Biochemist: How does a binder grip a surface where greasy side chains lie beside carboxylates, which are costly to pull out of water? Our target is a bacterial antibiotic biosynthesis monooxygenase: MSNALTWIVLMSVRDGELDNARTLMREMVESTQAEPGTLAYEWFLTEDSSTCHLYERYADSDAAMVHIGTFGQKYAERFMGCFEPTNVHVYGEPSAEARTALDEFDATYFGTFGGFFR

The starting nanobody is: QVQLVESGGGLVQAGDSLRLSCAASGRTDSIAVMAWFRQAPGKEREFVAAISQFFQLTYYADSVRGRFTISKDNAKNTVNLRMNSLKSEDTAIYYCAAARRFMFSRPITEENVDYWGQGTQVTVSS

The predicted pose of the binder on its target:
Amino acid sequence: MSNALTWIVLMSVRDGELDNARTLMREMVESTQAEPGTLAYEWFLTEDSSTCHLYERYADSDAAMVHIGTFGQKYAERFMGCFEPTNVHVYGEPSAEARTALDEFDATYFGTFGGFFR
Amino acid sequence: QVQLVESGGGLVQAGDSLRLSCAASGRTDSIAVMAWFRQAPGKEREFVAAISQFFQLTYYADSVRGRFTISKDNAKNTVNLRMNSLKSEDTAIYYCAAARRFMFSRPITEENVDYWGQGTQVTVSS
């Protein structure tokens, strides 16, 4: 069993905000590249650009809290202006601190059932 | 289990200010958001304001934006609602509310609320 924590953010792009969303995404990717405990950070957009999924993987809950802290401090307000999150699905066993933050995304939690990551 | 206790209600005149407080006790570490709702006579209970626990984002109903301010005192586990420029339309029972989870991009709804206070009366005379 790994300590890795993974989640996917399902969201829509707000009408008229695609350019701002693209700029914000690029800034957040650049910021996130500097986080040593972030193992995956990938943004996916439907062909009509209306729906965006964000896949995130962290080495552990402490690594996740570094990213969450930066999001809250620097990006949360702009993020709400560009995106409307609809679901967050969390995979793994988050710490109590991480769960406190993720509960503000109305997260659904899935504990490890089996499998592996290379 | 969480218990919420409101205080600070009363009778004031239009244009006055008033401050409501909500003290939370019990398993407060499980609370993601605290909020105020209100219910005027003959009306359905409506959202007023909220503040999230971790990100401390604030949310206001359009009818109170710019007049009311929600804040949190973490040392006392209290949430305050400062109500300025009160109108007769603000007359209502004000309820403290708390939820264990919500979607931060929008204010909570009654269906999301896990815990309610008993309410405190605010009456604004014209």
């Amino acid at each position: 069993m790994s300590n890795a924590l993974t989640w996917i953010v399902l969201m829509s792009v707000r009408d008229g905000e695609l350019d701002n969303a693209r700029t914000l995404m690029r800034e957040m990717v650049e910021s996130t590249q500097a986080e040593p405990g972030t193992l995956a950070y990938e943004w996916f957009l439907t062909e009509d650009s209306s729906t965006c999924h964000l896949y995130e993987r962290y080495a552990d809950s402490d690594a996740a809290m570094v990213h969450i802290g930066t999001f809250g401090q620097k990006y949360a307000e702009r993020f709400m202006g560009c995106f409307e999150p609809t679901n967050v699905h969390v995979y793994g066993e988050p710490s109590a601190e991480a769960r406190t933050a993720l509960d503000e995304f109305d997260a659904t939690y899935f504990g490890t059932f089996g499998g592996f990551f290379r | 289990q969480v218990q919420l206790v409101e205080s600070g209600g009363g009778l004031v005149q239009a244009g006055d200010s008033l401050r409501l407080s909500c003290a939370a006790s019990g398993r407060t570490d499980s609370i993601a958001v605290m909020a105020w709702f209100r219910q005027a006579p003959g009306k359905e209970r409506e959202f007023v304001a909220a503040i999230s626990q971790f990100f401390q984002l604030t949310y206001y109903a359009d009818s109170v934006r710019g007049r009311f301010t929600i804040s949190k005192d973490n040392a006392k586990n209290t949430v305050n609602l400062r109500m300025n420029s009160l109108k007769s339309e603000d007359t209502a029972i004000y309820y403290c509310a708390a939820a264990r989870r919500f979607m931060f991009s929008r204010p909570i709804t009654e269906e999301n609320v896990d815990y309610w206070g008993q309410g405190t009366q605010v009456t604004v005379s014209s």

Structural biologist: Every structure and outcome here is a model's prediction, with no measurement behind it. Numbering runs sequentially along each chain, without an antibody scheme.

In the binder's CDR2, F54 and F55 lie against target helices, and the backbone hydrogen-bonds to target E104. In CDR3, F102 and F104 pair backbones with the target, while R101 and R106 form salt bridges with target D106 and E84, respectively.

Biochemist: If you try F54Y with F102Y, what do you anticipate for binding?

Structural biologist: Essentially no predicted change. Y54 keeps the contacts with target M65, I68 and A101, so its hydroxyl seems tolerated. Y102 retains the backbone bond to target D103 but loses those to F105 and D106. The start remains the running best.

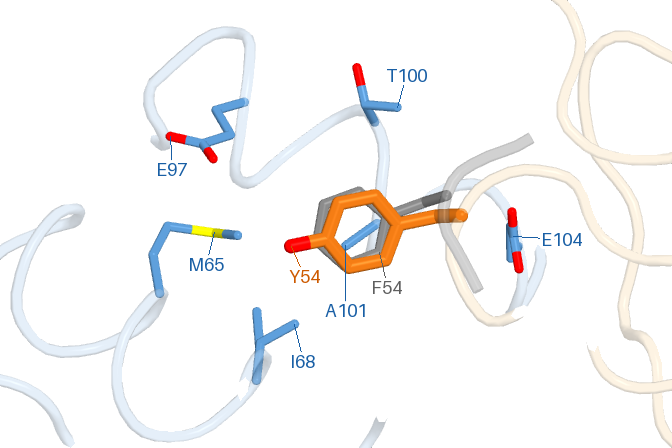
F54Y near target M65, I68 and A101, with the old side chain gray, the new orange and target residues blue. The close-ups each come from a single predicted structure, whose polar contacts are dashed; the text follows the consensus of the predictions, so the two can differ.

Biochemist: Does F102Y with M103T make the association less stable?

Structural biologist: Yes, it is predicted to. Methionine reaches target P85, F105 and D106, whereas the short, polar threonine reaches only D106. Binder position 102 loses its backbone bonds and the pose shifts, suggesting that methionine helps seat CDR3.

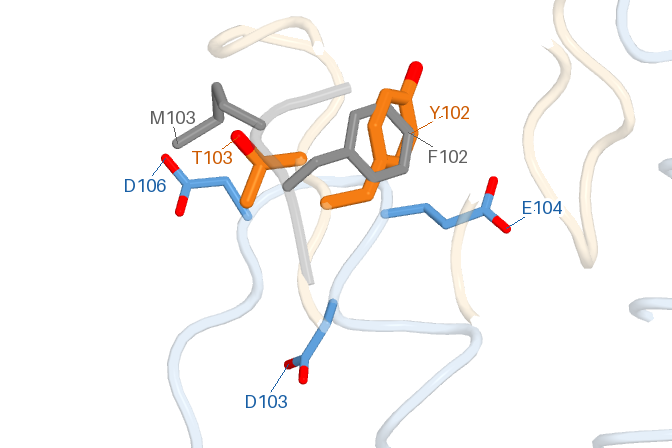
M103T and F102Y near target D103, E104 and D106, with the old binder laid onto the new pose.

Biochemist: If we swap in F54S and F55P, does the binder hold on any differently?

Structural biologist: Yes, its modelled hold is far worse, with no reliable placement. The rings that cover target M65, I68, F71 and F105 are gone, and proline cannot donate a backbone hydrogen bond. Either replacement could be responsible.

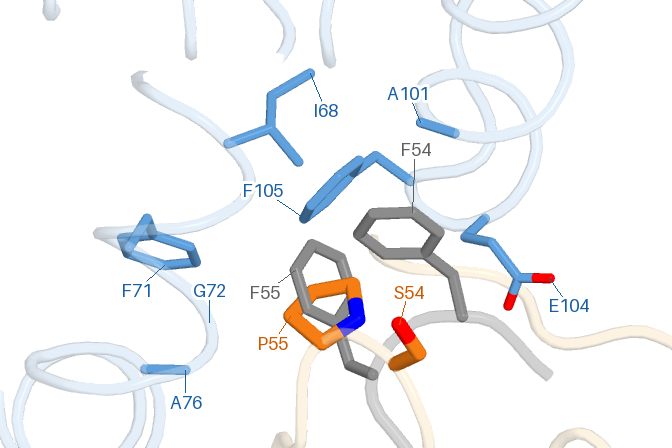
F54S and F55P with target I68, F71, E104 and F105.

Biochemist: Is R101K with F104L expected to increase affinity?

Structural biologist: Yes, an increase is expected. K101 keeps the salt bridge to target D106, though arginine's bonds to the target backbone disappear. L104 gives up target F71 and F79 but retains M80, F105 and the backbone bond to E104. These contacts don't explain the gain. Both replacements enter the running best.

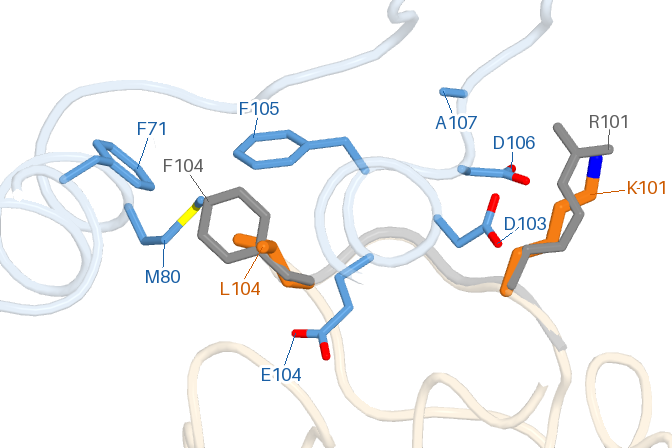
R101K and F104L among target F71, M80, F105 and D106.

Biochemist: What would you anticipate from F55H with F102P?

Structural biologist: A large decline in predicted binding, without a dependable pose. Histidine is more polar than the ring lying on target I68, F71 and F105, and proline removes an amide hydrogen where CDR3 pairs with the target backbone. Both plausibly hurt.

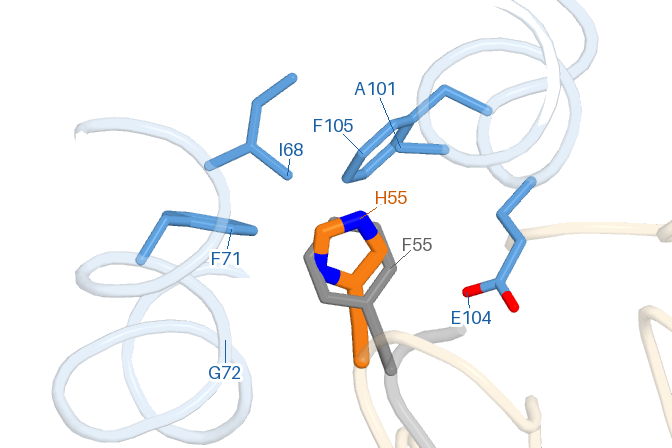
F55H with target I68, F71 and F105.

Biochemist: Does F54I with F102Y destabilize the association?

Structural biologist: Yes, the computed association is less stable. I54 touches target T100, A101 and E104 but misses M65 and I68, perhaps for lack of a ring's reach. Y102 loses the backbone bonds to target D103 and D106.

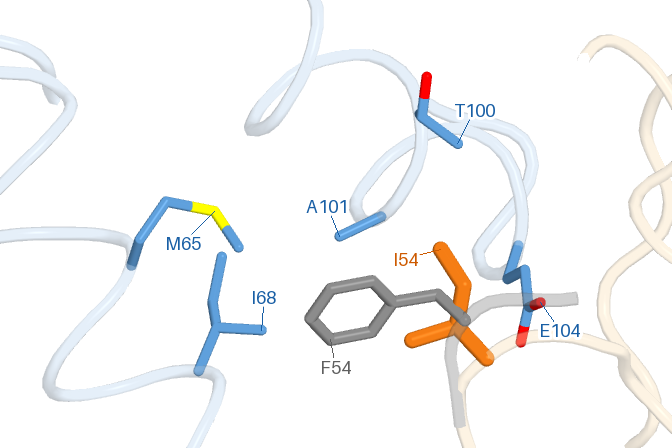
F54I near target M65, I68, T100 and A101.

Biochemist: With F102L and L104I swapped in, does the hold change?

Structural biologist: Yes, it is predicted to loosen. I104 keeps leucine's contacts, while L102 only grazes target E104 and loses the backbone pairing. That points toward position 102, although this step doesn't isolate it.

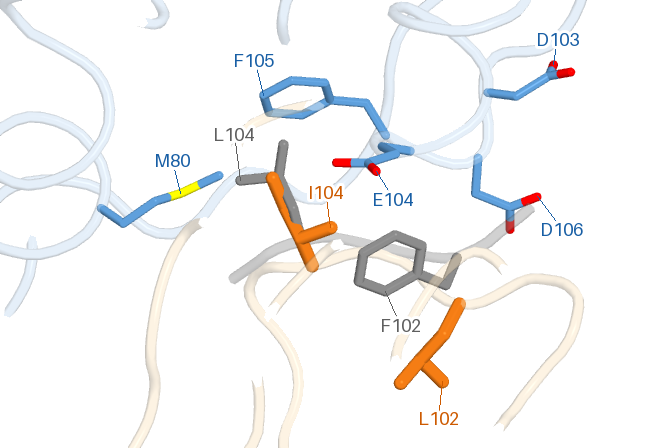
F102L and L104I near target M80, D103, E104 and F105.

Biochemist: Should F54I with N112K raise affinity?

Structural biologist: No; little change is expected. I54 again misses target M65 and I68. Farther along CDR3, K112 brushes target D106, where asparagine has no steady contact, and binder S105 gains contacts with target E84 and P85. These may offset the loss, but neither replacement is kept.

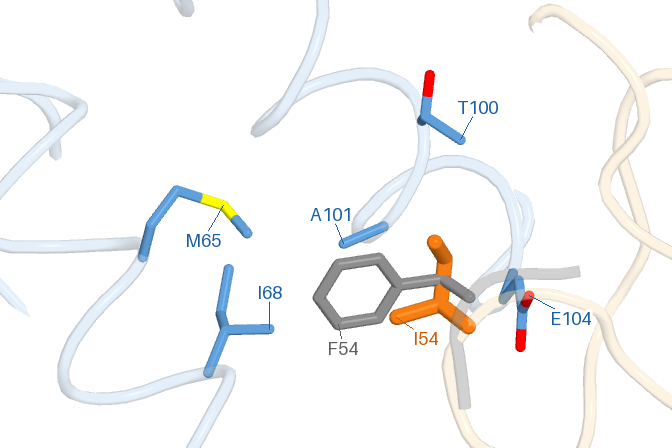
F54I beside target M65, I68 and E104.

Biochemist: And your forecast for F102Y with N112R?

Structural biologist: About the same predicted binding. R112 gains a salt bridge to target D106, while Y102 loses the backbone bond to that residue. The two may cancel, and the running best stands.

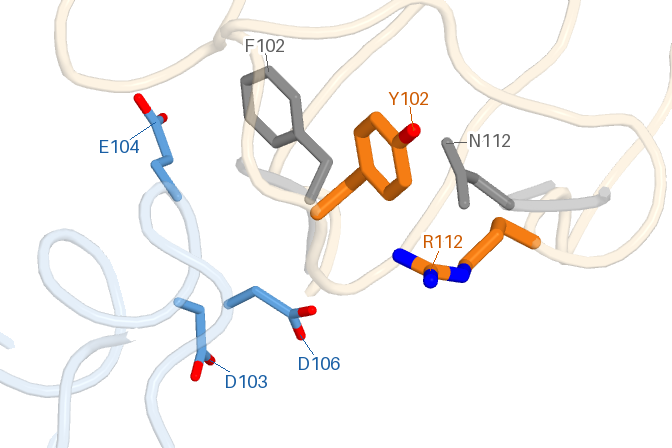
F102Y and N112R near target D103, E104 and D106.

Biochemist: Is the complex less stable with Q53N and F102G?

Structural biologist: Yes, in the prediction. In CDR2, N53 preserves the backbone bond to target E104. G102 loses the packing on target E104 and the bond to D106, and neighbouring M103 leaves target P85 and T86. Glycine may make the loop too flexible.

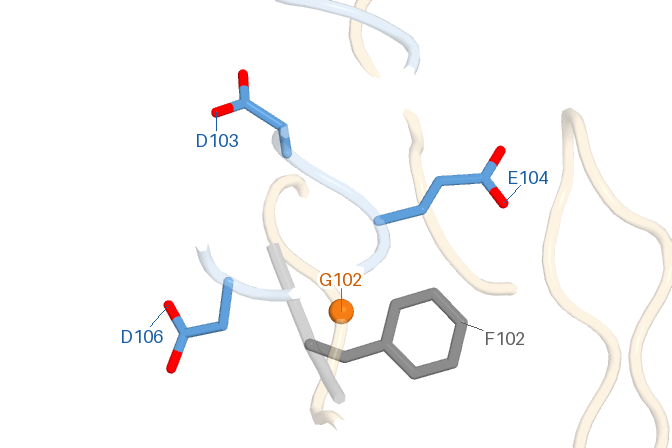
F102G near target D103, E104 and D106.

Biochemist: If we swap in F54I and R106K, is the grip different?

Structural biologist: Yes, the modelled grip weakens. I54 once more loses target M65 and I68, and K106 fails to keep the salt bridge with target E84. Lysine preserves the charge but may lack arginine's reach and hydrogen-bonding geometry.

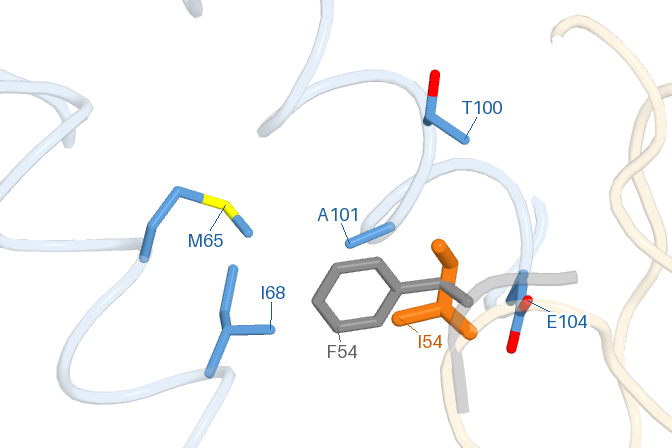
F54I with target M65, I68 and A101.

Biochemist: Is affinity expected to rise with D29N and R106P?

Structural biologist: No; a decrease is expected. In CDR1, N29 loses only a glancing contact with target T100. P106 forfeits the bridge to target E84, and binder K101 also separates from target D106, so proline may distort CDR3 more widely.

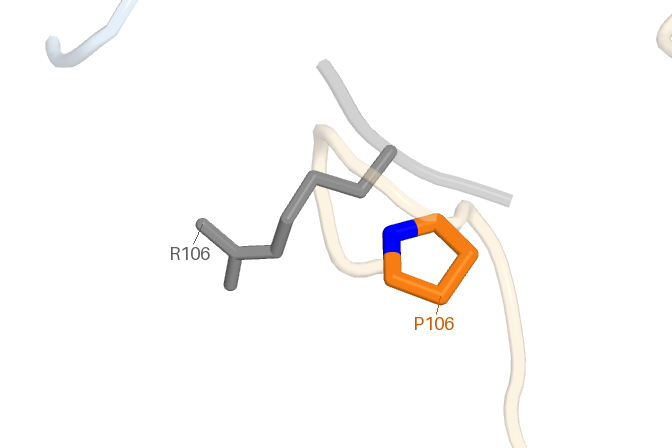
R106P with the old binder laid onto the new pose and no target residue close enough to draw.

Biochemist: What do you anticipate if we try L57R with M103T?

Structural biologist: A decline in predicted binding. R57, in CDR2, reaches target M80. T103 hydrogen-bonds to target D106 but gives up P85, T86 and F105. The pose shifts, as with the earlier threonine, and binder Q53 and F54 lose their backbone bonds to target E104.

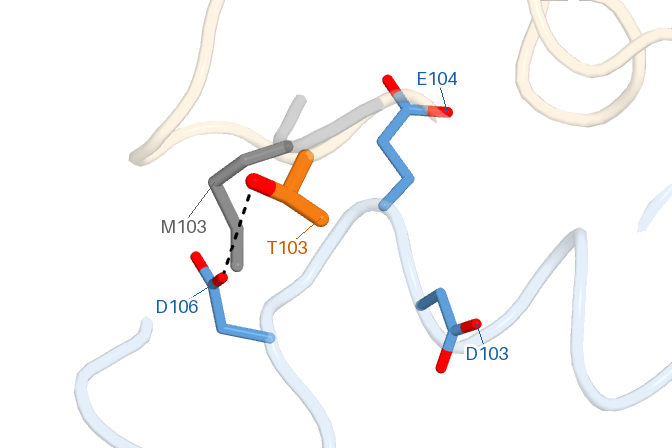
M103T near target D103, E104 and D106, with the old binder laid onto the new pose.

Biochemist: Do K101H and S105A make the association less stable?

Structural biologist: Yes, computed stability falls. Histidine, shorter and mostly neutral, loses the bridge to target D106, while alanine loses serine's light contacts around target E84. The binder shifts and its F102 backbone bonds break, perhaps because lysine helps position the loop.

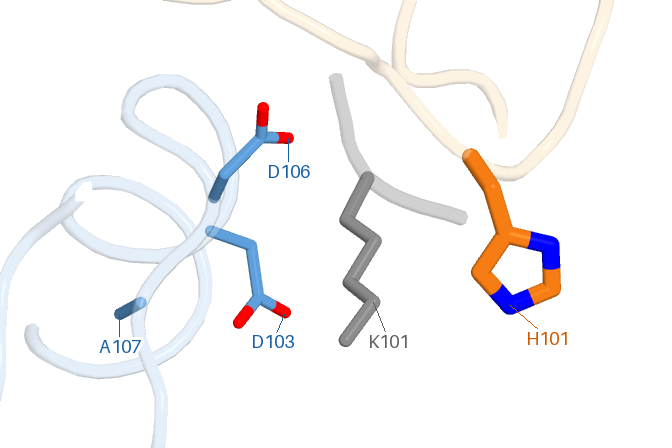
K101H near target D103, D106 and A107.

Biochemist: If we swap in S105G and N112R, does it hold differently?

Structural biologist: Yes, it is predicted to hold better. G105 just skims target M80, R112 bridges to target D106, and binder R106 gains a bond to the backbone of target P85. Glycine may let the loop settle, though its contribution can't be separated from arginine's. Both join the running best.

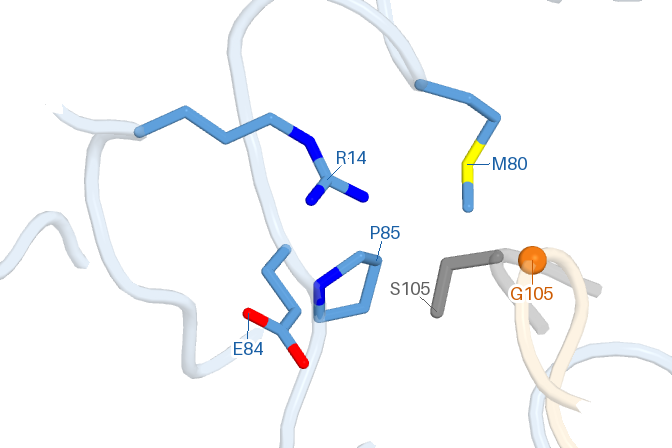
S105G near target R14, M80, E84 and P85.

Biochemist: Is F102Y with I108L expected to increase affinity?

Structural biologist: Yes, a gain is expected, and both are kept. Y102 pairs backbones with target F105 as well as D103 and D106. CDR3 position 108 has no steady target contact before or after, so any effect is presumably indirect. Binder K101 and R106 lose their salt bridges, so contacts explain the gain only partly.

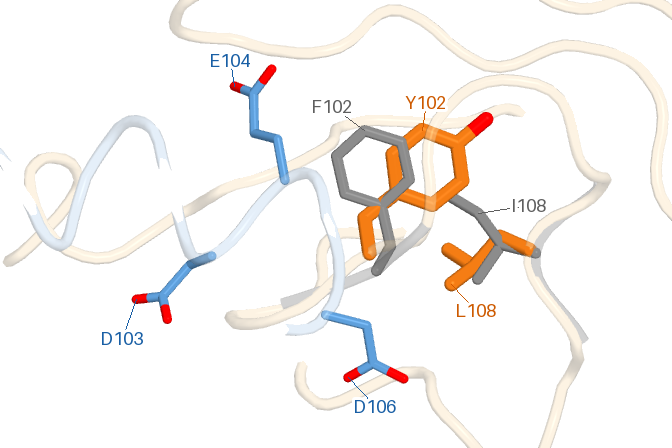
F102Y and I108L with target D103, E104 and D106.

Biochemist: Which design is best overall?

Structural biologist: That one, carrying R101K, F102Y, F104L, S105G, I108L and N112R. It is predicted to be far better than the start, with a confidently modelled interface: QVQLVESGGGLVQAGDSLRLSCAASGRTDSIAVMAWFRQAPGKEREFVAAISQFFQLTYYADSVRGRFTISKDNAKNTVNLRMNSLKSEDTAIYYCAAARKYMLGRPLTEERVDYWGQGTQVTVSS

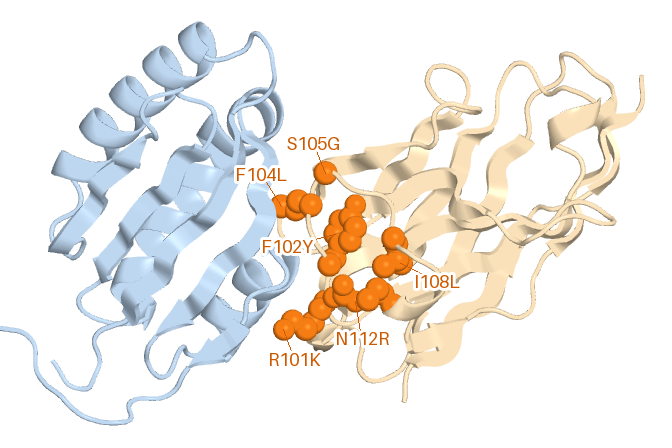
The final complex, with the target pale blue, the binder pale orange and side chains that differ from the start as orange spheres.

Biochemist: So what does this target want from a binder?

Structural biologist: Replacements come in pairs, so single-position preferences are inferences. In CDR2, the predictions favor aromatic rings at 54 and 55 over the hydrophobic helices, with backbone bonds to target E104. In CDR3, they favor phenylalanine or tyrosine at 102 with its backbone paired, methionine at 103 reaching target P85, and leucine at 104 against target M80. Around these, they favor lysine at 101 and arginine at 112 beside target D106, glycine at 105, arginine at 106, and leucine at 108 alongside Y102.

They disfavor designs that strip the CDR2 rings, shorten 103 to threonine, put histidine at 55 or 101, put leucine or glycine at 102, or introduce proline at 55, 102 or 106.